# Nanobody substitutions against a STAS/SEC14 domain protein

The target is a STAS/SEC14 domain-containing protein from Rufibacter.

Target sequence: MIIHSGIVTLDFDPDTEILVTEMPDVSHLAAPEVGFCLDVILDSIRGFHVEGLLLDATQSPEGAGDGANGDLARKFTEELGSTCVRKVARIGTADALGMQEAAQPQTIARPFFRDFATKPEGMRWLMDK

Starting nanobody, numbered sequentially along the chain: QVQLQESGGGLVQAGGSLRLSCAASGYSLSNSMTGWYRQAPGKEREFVAAIFPGGHTVYADSVKGRFTISRDNAKNTVYLQMNSLKPEDTAVYYCAAGDSGGKPYRYWGQGTQVTVSS

Here is the predicted structure of the unmutated complex.
């Protein structure tokens, strides 16, 4: 089921419980704008029973992210901890959203993050329950 | 061909108000993210406010509570209501609109000057 928010593409499959998201090119967006894109994803996760999340950041050039997005990535990761999401597959450069700076200590159980070069690889991992 | 035309700039005393308009032709603003940016002399262009297709709005911290972005879909126009203006708000204000293909802010207007005197 494809859901558009006007800038973020979301596709939820209730059979697999995987939400596939495509972020826009964020290279010229300010932090409030990127934060809203992440909030749209969080709202969809809370509106559906999502166990697997695929974040496709391939529309942003390599090196598009910077330290300014680190706080956004940390907040997003913390908010995911209050949801049913267990696994997050990141496609493309993790630094586009600042997610590398949001890495959590090994003692935090969920969600598990993993980077992939391609969407099919991330999907296979998310489907491995 | 998409064109964005800003208007409503001018000279105003500190504490005053202005309303900027961004009229679009060749494209429906209801289907795109529309934003206002500003650039003062010798400074980099900075984000002011944006409105998303669904009507959600975001603001730079420096203008939150003073500026309001809105959209009139019937007129295909986005507005920036600027209240409690300060001399540091002096800049050229640019309207920008994106497309739906993941490329926000593909189109830019020519800019309108806002000057706030103390």

Every binding verdict here comes from predicted structures, so structures and outcomes alike are computed rather than measured.

## Trial 1: T34->V

Binder T34, in CDR1, has no consistent contact with the target. Swapped into the starting design, T34->V boosts predicted binding and is carried forward in the running best. Valine makes no consistent contact either, so contacts do not explain the gain. Trading a hydroxyl for a methyl may improve the nanobody's own packing.

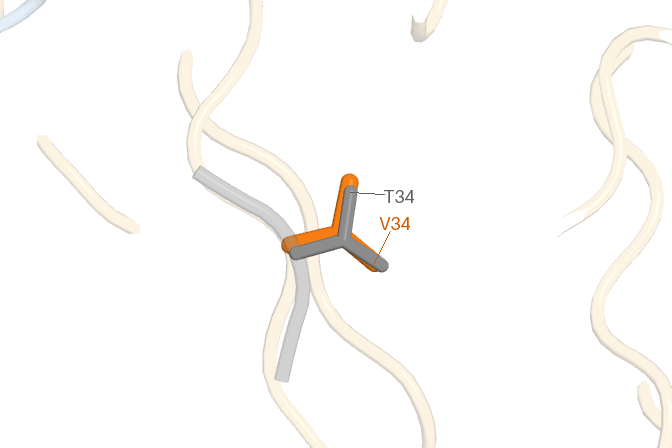
T34->V, with the old side chain gray and the new one orange; target residues, blue in close-ups, are too distant to appear. These views use one predicted model apiece and draw its polar contacts as dashes; the discussion ignores those that don't recur across predictions.

## Trial 2: G54->T, G101->Q, G102->A

Binder G54 (CDR2) and G101 (CDR3) have no lasting target contact, while G102 grazes target P24 and Q59.

annotation // G54->T, G101->Q, G102->A // predicted to be a much worse binder.

The variant cannot be placed reliably on the target and is dropped. Glycine allows backbone shapes that other residues resist, so one of these replacements may distort a loop.

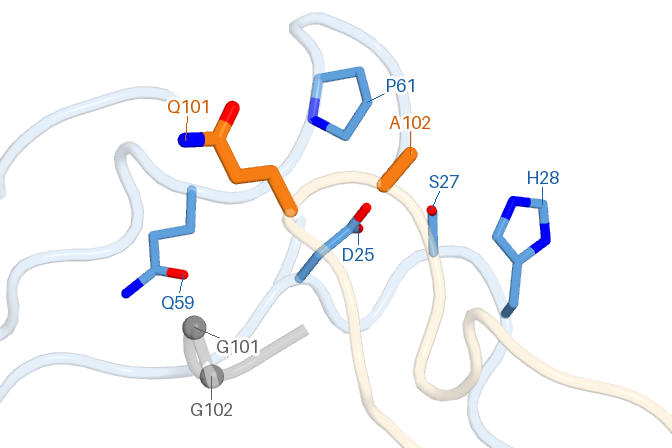
G101->Q and G102->A, laid onto the earlier pose, near target D25, H28 and Q59.

## Trial 3: A50->L, F52->I, P53->N

In the binder's CDR2, A50 rests against target E33, F52 lies against target I7, E33 and F36, and P53 has no consistent contact. With A50->L, F52->I and P53->N under evaluation, the result is a far looser predicted binder than the running best. No dependable binding position emerges. Crowding by leucine or loss of the aromatic ring could be responsible, but the substitutions are not separated.

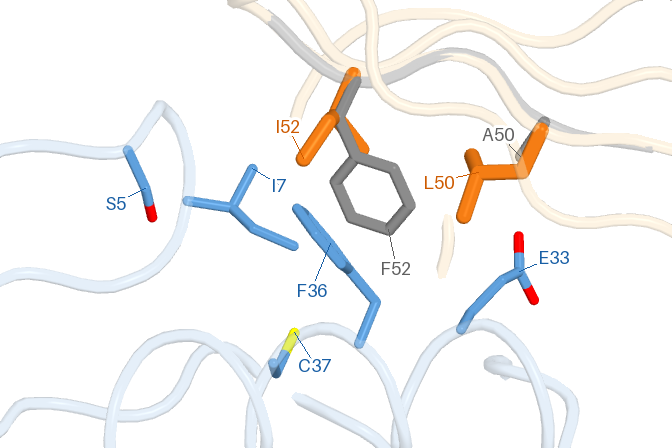
F52->I and A50->L, laid onto the earlier pose, near target I7, E33 and F36.

## Trial 4: Y105->R

Binder Y105, in CDR3, sits against target L29 and E33 and hydrogen-bonds to that glutamate. Swapped into the running best, Y105->R severely impairs predicted binding, leaving the docking uncertain. Although arginine could pair with glutamate, positive charge apparently cannot replace a ring that covers leucine while positioning a hydroxyl.

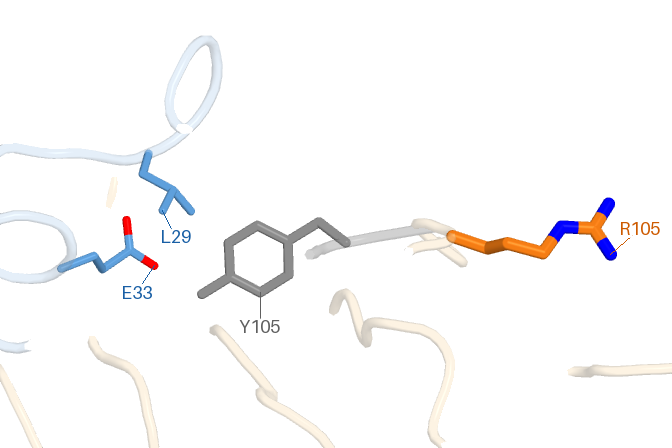
Y105->R, laid onto the earlier pose, beside target L29 and E33.

## Trial 5: M33->K, G102->I, Y105->N

Binder M33, in CDR1, contacts target I7 and E33. Binder G102 skims target P24 and Q59, and Y105 engages target L29 and E33.

annotation // M33->K, G102->I, Y105->N // expected to bind far more weakly.

The modelled complex is too uncertain to read contacts from. Losing the tyrosine may be enough, given trial 4, though the other substitutions could add to the damage.

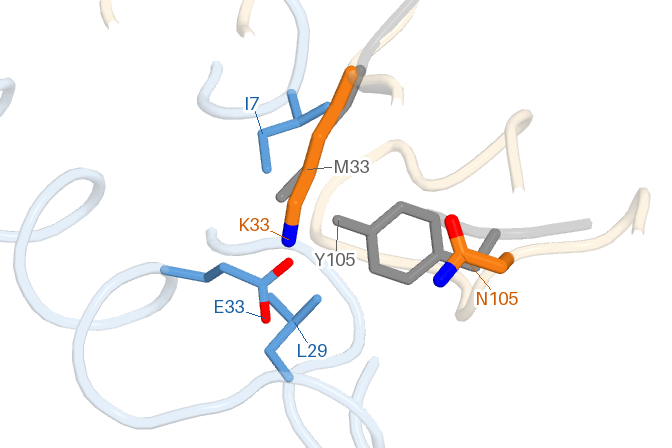
M33->K and Y105->N, laid onto the earlier pose, with target I7, L29 and E33.

## Trial 6: A50->S, F52->I, P104->V

Binder A50 touches target E33, F52 spans target I7, E33 and F36, and P104 in CDR3 leans on target L29. The combination of A50->S, F52->I and P104->V yields a much looser predicted binder than the running best, with no trustworthy placement. F52->I is shared with trial 3, which casts suspicion on it, but removing proline could also loosen CDR3.

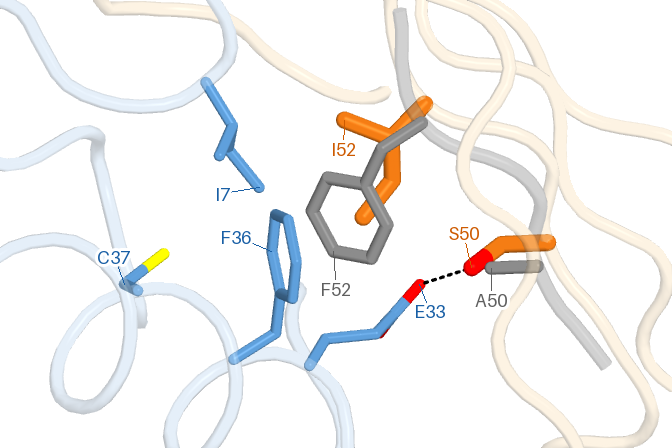
F52->I and A50->S with target I7, E33, F36 and C37.

## Trial 7: R106->P

Binder R106, in CDR3, makes no sustained target contact. Introduced into the running best, R106->P leaves predicted binding about the same and is not adopted here. Proline also stays out of the interface, suggesting that the arginine side chain contributes little.

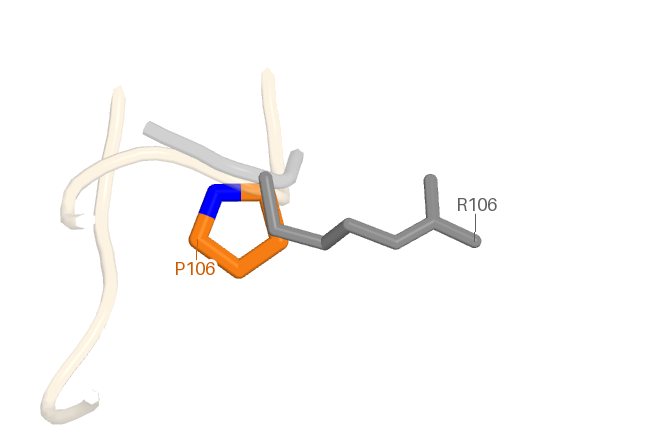
R106->P, with no target residue near enough to draw.

## Trial 8: G101->Q, G102->A, R106->P

Of these binder CDR3 residues, only G102 reaches the target, brushing its P24 and Q59.

annotation // G101->Q, G102->A, R106->P // predicted to be a much better binder.

All three join T34->V in the running best. Binder Q101 hydrogen-bonds to target T9 and the backbones of target I7 and E22, rests against target P24 and Q59, and forms a backbone-to-backbone hydrogen bond with target D25. Binder A102 only grazes target D25 and Q59, P106 has no lasting contact, and framework Y37 loses a hydrogen bond to the backbone of target H28.

Glutamine is the likeliest contributor, since its amide can both donate and accept hydrogen bonds, though this trial does not isolate it. Trial 2 also contained Q101 and A102, so G54->T now looks the probable liability there.

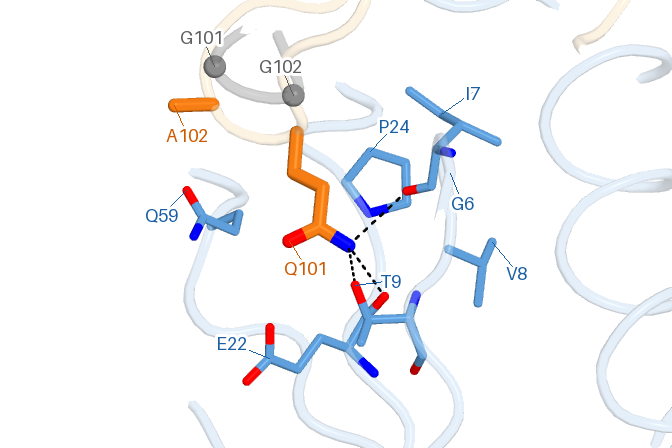
G101->Q and G102->A, with the old binder laid onto the new pose, near target I7, T9, E22, P24 and Q59.

## Trial 9: S100->D

Binder S100, in CDR3, lightly touches target I7. With S100->D under evaluation, the variant is predicted to bind about as tightly as the running best, which stays unchanged. Aspartate keeps the same glancing contact, and binder Q101 gains packing against target I7. The position seems peripheral enough to tolerate a charge.

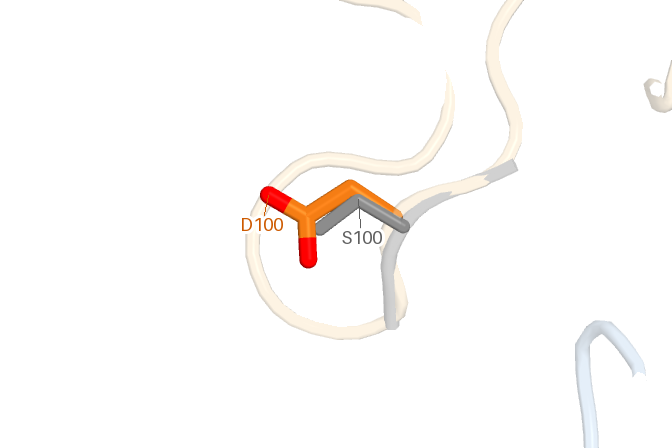
S100->D, with no target residue within drawing range.

## Trial 10: Q101->G

Binder Q101 hydrogen-bonds to target I7, T9, E22 and D25 and lies against target P24 and Q59. Swapped into the running best, Q101->G sharply impairs predicted binding. Glycine merely brushes target I7, P24, D25 and Q59, and binder A50 and V58 lose their packing against target E33. This reversal isolates the glutamine's importance and suggests that it also helps seat CDR2.

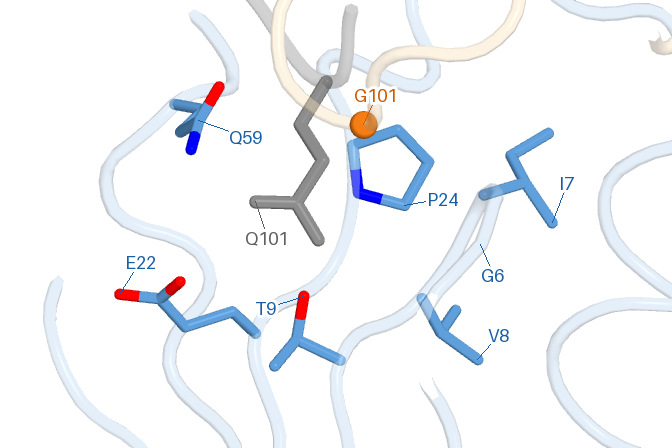
Q101->G with target I7, T9, E22, P24 and Q59.

## Trial 11: M33->E, H56->E, Y59->E

Binder M33 contacts target I7 and E33. In CDR2, H56 rests on target F36 and Y59 skims target P32.

annotation // M33->E, H56->E, Y59->E // computed to be a far worse binder.

No reliable bound arrangement is found. The added carboxylates plausibly repel target E33 and suit the nonpolar I7 and F36 poorly, although their individual shares are unknown.

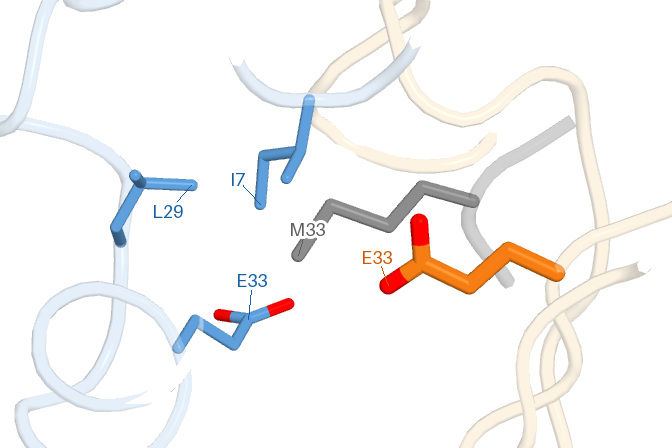
M33->E with target I7, L29 and E33.

## Trial 12: F52->T, H56->N, Y59->W

Binder F52 and H56 both meet target F36, with F52 also covering target I7 and E33, while Y59 just reaches target P32. Evaluated together, F52->T, H56->N and Y59->W give a far looser predicted binder than the running best. Its position on the target is unresolved. Smaller polar side chains probably strip away the ring packing around target F36, and the bulky tryptophan may also interfere.

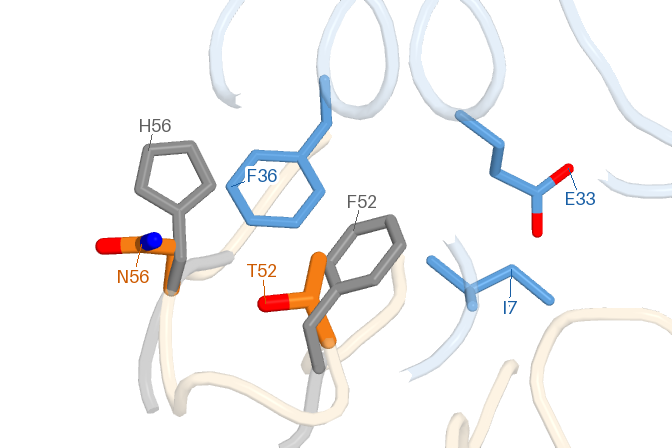
F52->T and H56->N, laid onto the earlier pose, with target I7, E33 and F36.

## Trial 13: Y59->P, S100->E, Y105->F

Binder Y59 and S100 graze target P32 and I7, respectively. Binder Y105 lies against target L29 and E33, hydrogen-bonding to the latter. Placed in the running best, Y59->P, S100->E and Y105->F greatly weaken predicted binding, and no credible docking remains. Phenylalanine lacks the hydroxyl that can bond to glutamate, but proline could equally disrupt the backbone, and an effect of S100->E is not excluded.

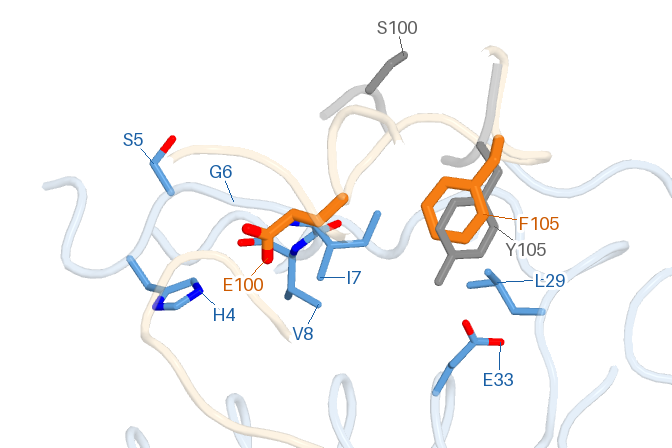
S100->E and Y105->F, laid onto the earlier pose, near target G6, I7, L29 and E33.

## Trial 14: V58->Y

Binder V58, in CDR2, fits against P32 and E33 on a target helix.

annotation // V58->Y // predicted to be a much poorer binder.

The new contacts cannot be assigned with confidence. The space beside the helix probably accommodates a compact valine but not a tyrosine ring.

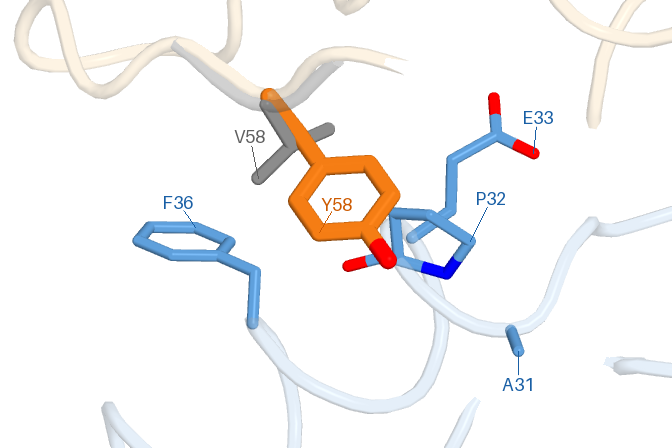
V58->Y, laid onto the earlier pose, beside target A31, P32, E33 and F36.

## Trial 15: S28->T

Binder S28, in CDR1, has no persistent target contact. The S28->T variant is expected to be about as tight a binder as the running best and is not kept. Threonine likewise finds no partner, consistent with a conservative change outside the interface.

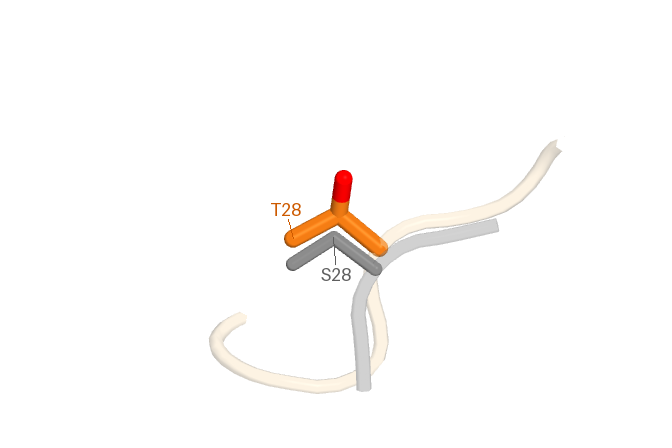
S28->T, with no target residue close enough to show.

## Trial 16: F52->Y, Y59->V, P104->V

Binder F52 covers target I7, E33 and F36, Y59 brushes target P32, and P104 sits against target I7 and L29. Swapped into the running best, F52->Y, Y59->V and P104->V strongly impair modelled binding. The variant has no well-defined placement. The added hydroxyl may fit poorly, or P104->V, shared with trial 6, may alter the shape of CDR3.

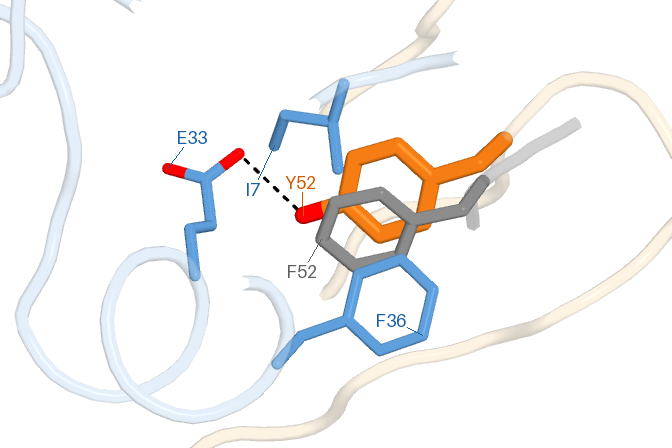
F52->Y with target I7, E33 and F36.

## Trial 17: Y59->G, S100->P, Q101->P

Binder Y59 and S100 lightly touch target P32 and I7, respectively, while Q101 holds its hydrogen bonds to target I7, T9, E22 and D25.

annotation // Y59->G, S100->P, Q101->P // predicted to be a worse binder.

Binder G59 still grazes target P32, and P100 now presses against target G6 and I7. However, P101 only skims target G6, I7, T9, P24 and D25, and binder P104 loses its packing against target I7. Proline has neither a side-chain amide nor a backbone NH, so the lost hydrogen bonds probably outweigh the new packing.

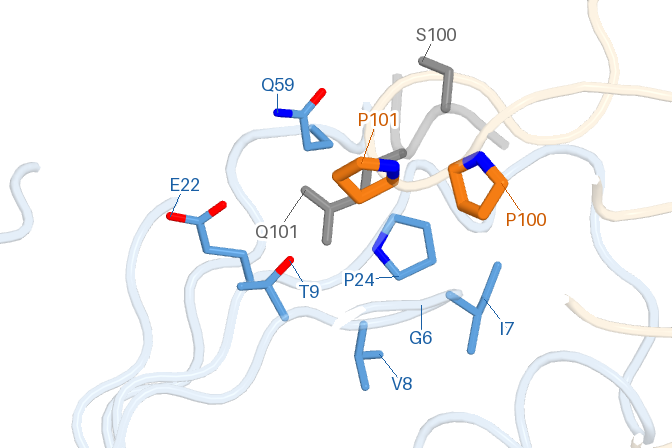
Q101->P and S100->P with target G6, I7, T9, E22 and P24.

## The overall best and what the target wants

The best design comes from trial 8 and carries T34->V, G101->Q, G102->A and R106->P. It is predicted to bind far better than the start, with moderate confidence in the modelled interface.

Final sequence: QVQLQESGGGLVQAGGSLRLSCAASGYSLSNSMVGWYRQAPGKEREFVAAIFPGGHTVYADSVKGRFTISRDNAKNTVYLQMNSLKPEDTAVYYCAAGDSQAKPYPYWGQGTQVTVSS

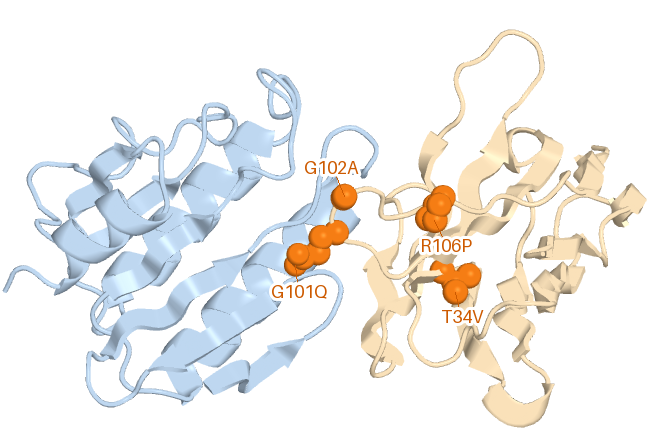
The whole final complex, with the target pale blue, the binder pale orange and side chains that differ from the start as orange spheres.

The predictions favor a binder that surrounds target E33 with nonpolar side chains while supplying hydrogen bonds from Y37 and Y105. Binder M33, F47, A50, F52 and V58 form that surround. Binder F52 and H56 cover target F36, and P104 covers target I7 and L29. Single substitutions support tyrosine at binder position 105 and a compact side chain at 58. The case for keeping M33, A50, F52, H56 and P104 is less certain, resting on contacts and combined substitutions.

The predictions also strongly favor glutamine at binder position 101, where it reaches target T9 and nearby backbone groups. Valine at 34 helps without direct contact, while positions 28, 100 and 106 tolerate the single changes tried. They disfavor arginine at 105, tyrosine at 58 and loss of the glutamine at 101. More tentatively, they argue against replacing binder G54 or adding acidic side chains near target E33 and F36.